User: The target is a DUF5615 family PIN-like protein from Hyphomicrobiales.

Target sequence: MRFLVDAQLPTAVARWISSRGHDAVHVSDLHLQDASDSVIWDLALRESAVIVSKDQDFADRRSRVKMGPQVVWIRIRNSRKAALLARLAEIFTEVEESLLAGETIITAR

Starting nanobody: QVQLVESGGGLVQAGGSLRLSCAASGSISSFDAMGWYRQAPGKQRELVAAILSVGITNYADSVKGRFTLSRDNAKNTVYLQMNSLKPEDTAVYYCNVSGRNSYWGQGTQVTVSS

Modelled complex:
Amino acid sequence: MRFLVDAQLPTAVARWISSRGHDAVHVSDLHLQDASDSVIWDLALRESAVIVSKDQDFADRRSRVKMGPQVVWIRIRNSRKAALLARLAEIFTEVEESLLAGETIITAR
Amino acid sequence: QVQLVESGGGLVQAGGSLRLSCAASGSISSFDAMGWYRQAPGKQRELVAAILSVGITNYADSVKGRFTLSRDNAKNTVYLQMNSLKPEDTAVYYCNVSGRNSYWGQGTQVTVSS
């Protein structure tokens, strides 16, 4: 699967998702760290990429439209990079299964 | 593995133009950015311009309106048209592919004389 990791998450999240055999990039890899949410949305739609973000706004936007990119809403709070990655490793198999099942918004806690 | 083949650098008078090209061989994702960085002596390498396969572009402020980046997706090639060149554009220009992985060309010298 293809993933676009938003600026609020560490680049290590994209590297970790890629290590699971996906095609994941962080927005900074594409020089888009200062881009608006609309630019990120349009890119994800055009590239058939899943948005990975801490921002509720992407999940809210997806809920209001019939067609759009799938959204993984990260709700893991107050954690250092290593703790964030460890928690993702515990839950990401379920996230992958939900994405493959066609769920449009996946909450990762 | 990706190899980048650069061409088009050289010496030009201020106000002149150059066209750089970079062809990527090997597997390039449509989800990769292609573009150019430059490094002048004693300075850090800086982004000049980048373009995605879908046409989204990013230009450094110092080159906006003077440089145009285009991409031929079928050939995995980018072209940097550099117009109204200034002495401060003098640098080694590096082709770059950036995304899941990052690849760099050998660099090509651009020298703008007054």

Advisor: All structures and binding effects discussed here are computed, not measured.

User: Numbering each chain sequentially, what does S29T+G99N do in the nanobody?

Advisor: This mutant underperforms the starting sequence by a wide margin in silico. Binder S29 originally hydrogen-bonds to target R2, while G99 grazes target V25, D29 and L30. The mutant has no reliable predicted placement. Asparagine may crowd the space glycine occupies, but neither swap is isolated.

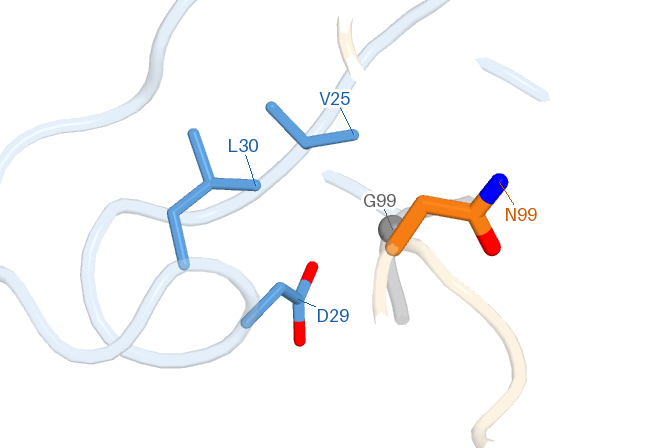
G99N near target V25, D29 and L30, with the old side chain gray, the new one orange and target residues blue. Throughout, dashed lines are the polar contacts of just the one model drawn; some don't hold up in repeat predictions, and the text doesn't count them.

User: What about I56T+S98Y+S102D?

Advisor: In silico, it underperforms badly. In the parent sequence, I56 rests against target L43, S98 hydrogen-bonds to the backbone of target D29, and S102 has no steady partner. The mutant's position is uncertain, so contacts cannot show which swap is responsible.

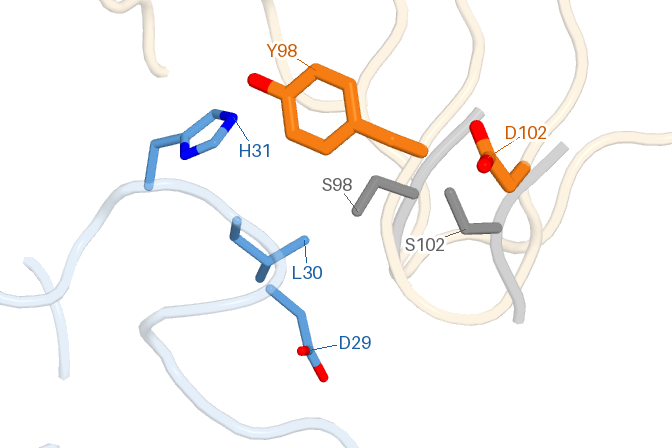
S98Y and S102D with target D29, L30 and H31.

User: And V54S alone?

Advisor: It performs about level with the parent sequence, which stays. Serine still lies against target R46, although valine's backbone hydrogen bond to that residue disappears. A hydrophobic side chain seems unnecessary at this CDR2 position.

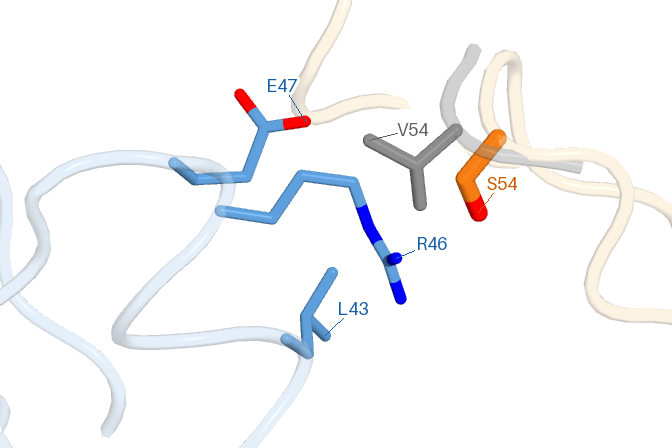
V54S beside target L43, R46 and E47.

User: How does S30N+R100N fare?

Advisor: It underperforms in silico. Binder S30 hydrogen-bonds to target R2 and E47, whereas N30 only brushes E47. Binder R100 hydrogen-bonds to the backbone of target S18 and H22, whereas the shorter N100 merely skims that region. Either loss could explain the decline.

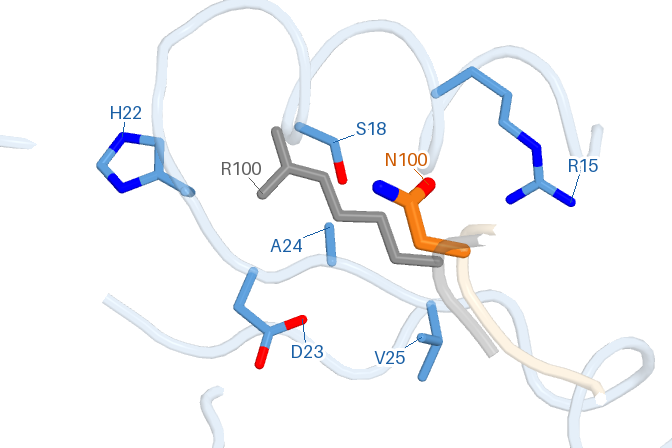
R100N near target R15, S18 and H22.

User: What happens with F31P+L52R+R100K?

Advisor: The mutant greatly underperforms in silico, with no dependable binding mode. Binder F31 normally nestles among target R2, F3, L4, V25, E47 and A49, and L52 lies against target L30 and L43. Removing the ring, putting a charge beside leucines or disturbing R100's hydrogen bonds could each be costly.

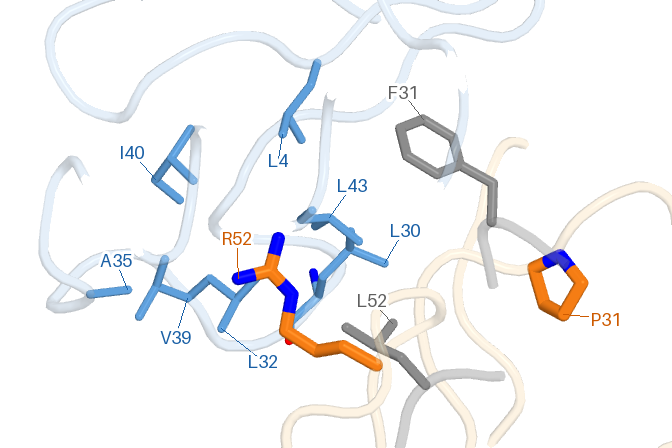
F31P and L52R overlaid on the parent's pose, with target L4, L30 and L43.

User: What does F31Y+A33Q give?

Advisor: A mutant that underperforms severely in silico and cannot be placed reliably. Tyrosine adds a hydroxyl to F31's partly hydrophobic site, and glutamine puts a long polar group where A33 meets target L30. Either may fit poorly.

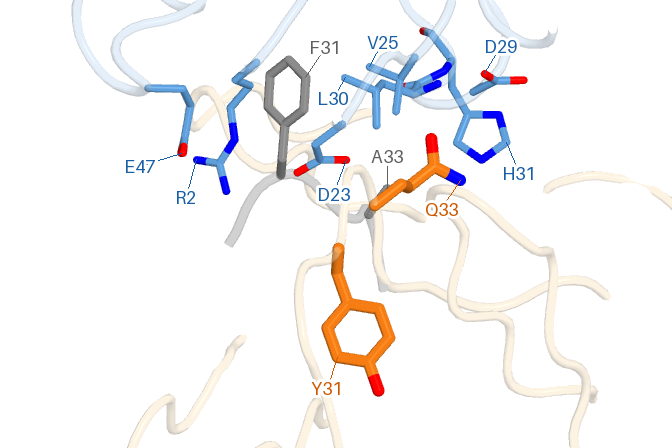
F31Y and A33Q overlaid on the parent's pose, with target R2, V25 and L30.

User: And A33G+S53D+R100Y?

Advisor: This also underperforms heavily in silico, leaving its new contacts unknown. Glycine removes the methyl touching target L30, and tyrosine replaces the hydrogen-bonding R100. Binder S53 hydrogen-bonds to target E47, so aspartate there might be repelled.

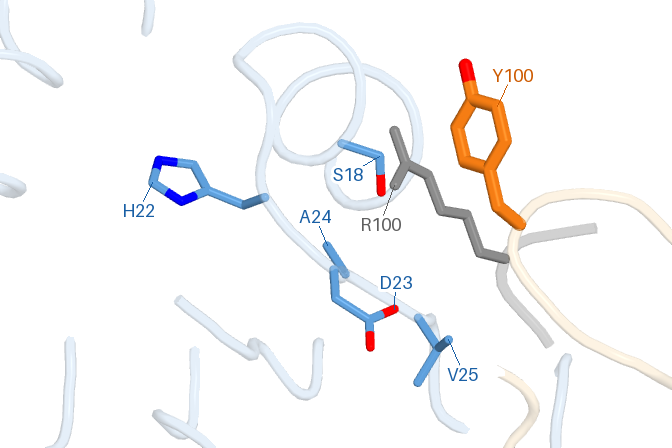
R100Y overlaid on the parent's pose, near target S18, H22 and D23.

User: How about A33V+V54S?

Advisor: It outperforms in silico and becomes the parent sequence. Where A33 touches only target L30, V33 reaches V25, D29 and L30. Binder S54 now hydrogen-bonds to target E47 instead of contacting R46. Since V54S alone changes little, valine's broader packing probably drives the gain, perhaps with help from serine.

The nanobody also shifts. Its F31 gains target D23 and loses F3, its A50 meets target L30, and its D32 approaches the like-charged target D23. Hydrogen bonds from binder S29 to target R2 and binder S30 to target E47 disappear.

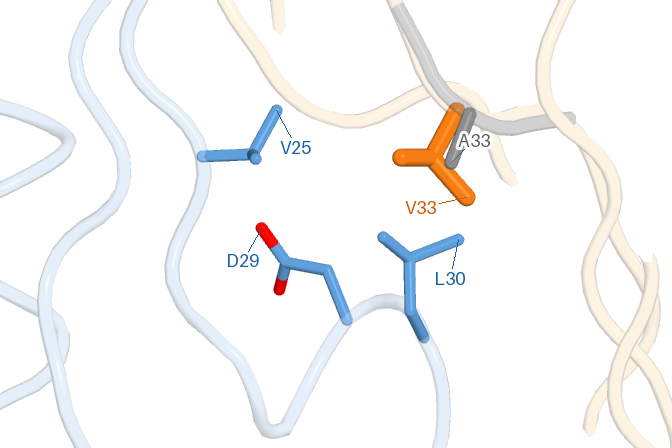
A33V with target V25, D29 and L30, the old binder overlaid on the new pose.

User: What does S29Y+G99R do from there?

Advisor: It underperforms the new parent sequence sharply in silico. Binder S29 now hydrogen-bonds to target D23, and G99's backbone to target S18. Large side chains could disrupt these close approaches, though the mutant yields no trustworthy structure to check.

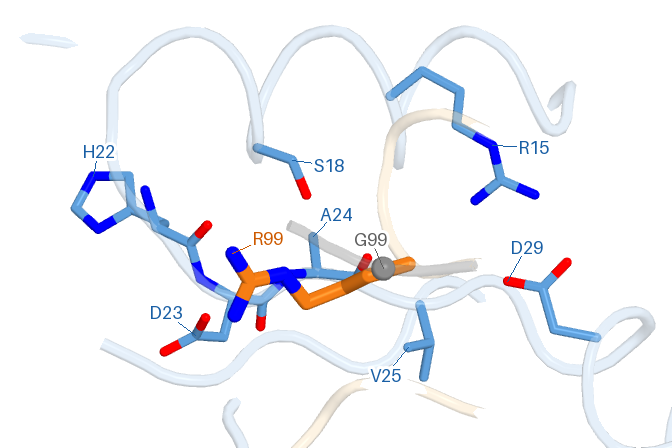
G99R overlaid on the parent's pose, near target R15, S18 and V25.

User: And S29I+N58H+S98F?

Advisor: In silico, the mutant underperforms by a long way and has no clear docking position. Isoleucine cannot keep S29's side-chain bond to target D23, histidine may disturb N58's bond to the backbone of target L30, and phenylalanine adds bulk against target D29. Their separate effects are unresolved.

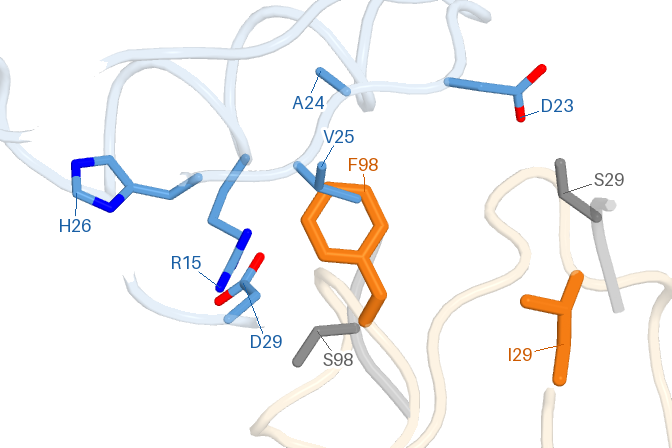
S98F and S29I overlaid on the parent's pose, with target R15, D23 and D29.

User: What comes of S29R+S30Q+R100Y?

Advisor: It strongly underperforms in silico. Binder S29 and S30 hydrogen-bond to target D23 and R2 respectively, but their replacements only graze D23. Y100 lies against target S18 and S19, giving up R100's bonds to the backbone of target G21 and H22. Binder V33 also loses target V25 and D29. A new bond from binder N58 to the backbone of target H31 apparently cannot compensate.

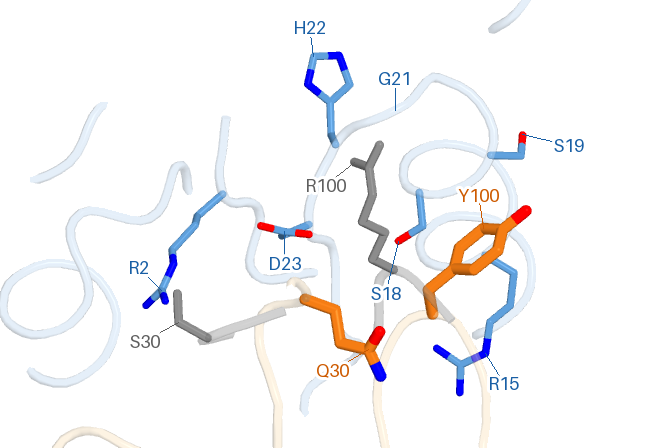
R100Y and S30Q with target R2, S18, S19 and D23.

User: How does V33T+L52Y+G99S compare?

Advisor: The parent sequence far outperforms it in silico, and no convincing complex emerges. Threonine makes V33's packing surface more polar, tyrosine enlarges L52 against target L30 and E47, and serine may constrain the G99 backbone that bonds to target S18. Any of these could contribute.

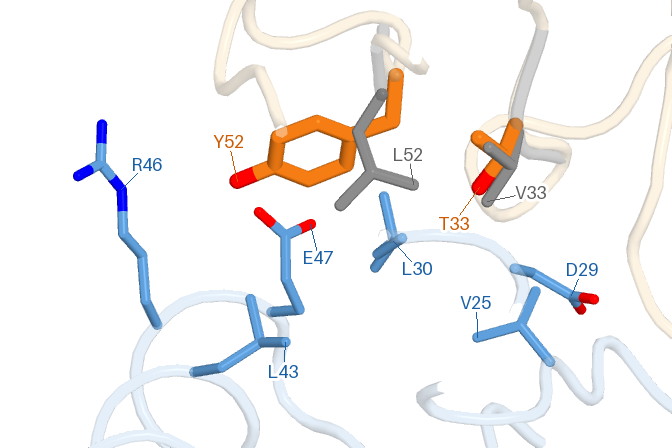
L52Y and V33T overlaid on the parent's pose, with target V25, L30 and E47.

User: What about S102D by itself?

Advisor: It underperforms by a large margin in silico. Binder S102 has no steady contact, while D102 forms a salt bridge with target R15, and binder R100 loses its packing against target D23. These contacts do not readily explain such a drop, but they show that a new salt bridge need not improve a design.

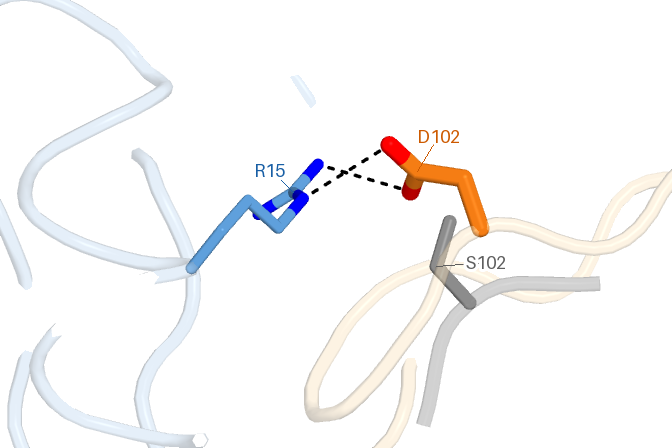
S102D beside target R15.

User: And I56T by itself?

Advisor: This mutant outperforms in silico, and the swap is carried forward. Binder I56 presses against target L43 and E47, whereas T56 only lightly touches L43, R46 and E47. A smaller, polar residue may suit that charged neighborhood, though the contacts alone do not explain the gain.

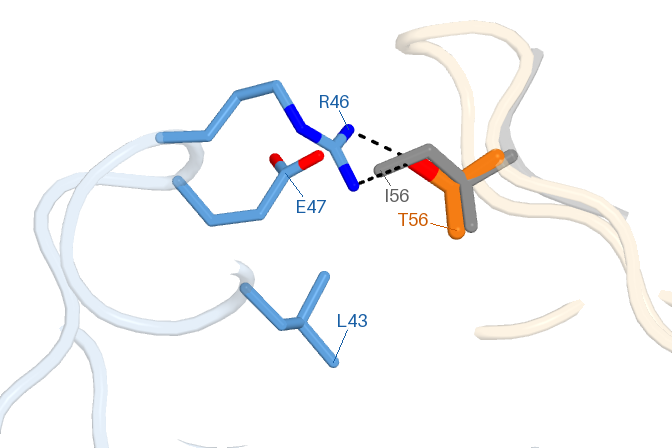
I56T near target L43, R46 and E47.

User: What does F31P do alone?

Advisor: It underperforms drastically in silico, with no reliable placement. In the parent sequence, F31 contacts target R2, D23, V25, E47 and A49. Proline probably cannot fill that space and may also distort CDR1.

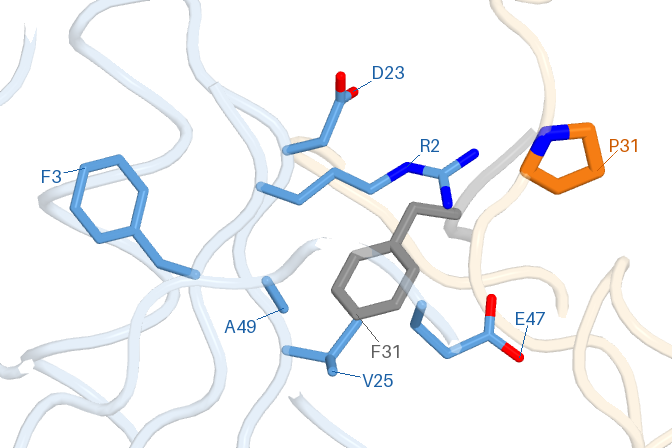
F31P overlaid on the parent's pose, among target R2, D23, V25 and E47.

User: How does D32Y+S98Y+N101G turn out?

Advisor: It outperforms in silico, so all three swaps join the parent sequence. Y98 keeps serine's contact with target D29 and adds R15, whose charged group can pair well with an aromatic ring. Binder D32 has no steady contact, and Y32 just brushes target V25. Position 101 has no steady partner before or after, and binder N58 loses its packing against target L32. Wider packing, removal of a negative charge or a more flexible CDR3 might each help.

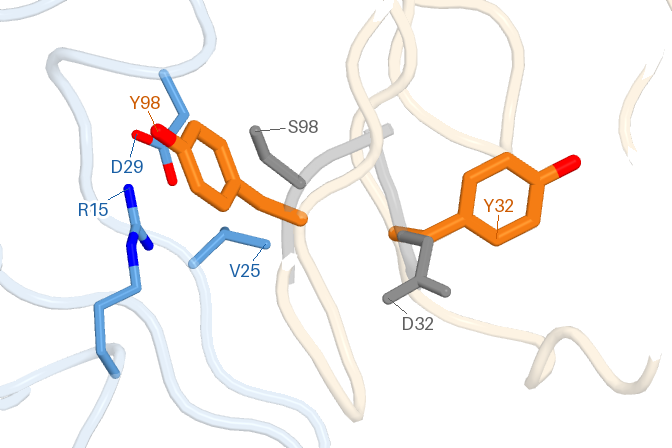
S98Y and D32Y with target R15, V25 and D29.

User: Which design is best overall?

Advisor: The one carrying D32Y+A33V+V54S+I56T+S98Y+N101G. It far outperforms the start in silico, and its interface is predicted with confidence.

Final sequence: QVQLVESGGGLVQAGGSLRLSCAASGSISSFYVMGWYRQAPGKQRELVAAILSSGTTNYADSVKGRFTLSRDNAKNTVYLQMNSLKPEDTAVYYCNVYGRGSYWGQGTQVTVSS

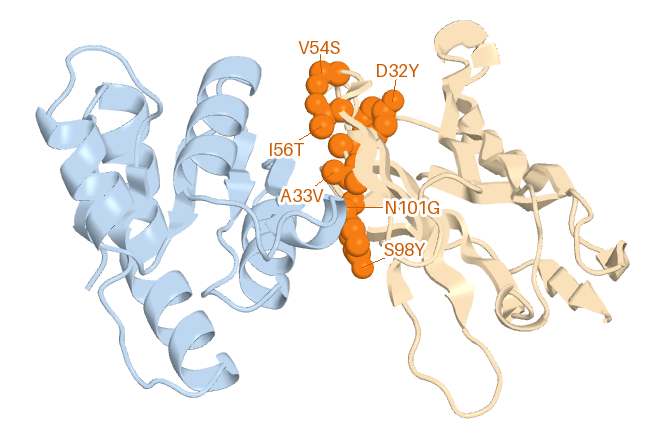
The final complex, with the target pale blue, the binder pale orange and side chains that differ from the start as orange spheres.

User: What does this target want from a binder?

Advisor: The predictions favor a hydrophobic center over target V25 and L30, supplied by phenylalanine at binder position 31, valine at 33, alanine at 50 and leucine at 52. Framework L47 adds contact with target H31.

Around that center, they favor small hydrogen-bonding residues: binder S29, S30 and S54 meet target D23, R2 and E47 respectively, and binder N58 meets the backbone of target L30. Threonine is preferred to isoleucine at 56. In CDR3, the favored arrangement has Y98 against target R15 and D29, the G99 backbone bonded to target S18, and R100 in a salt bridge with target D23.

The clearest swaps to avoid are F31P and S102D. Enlarging binder positions 29, 30, 52 or 99, or replacing R100, also looks unfavorable, but that evidence comes only from combinations. A poor combination can hide a usable swap, as I56T and S98Y show.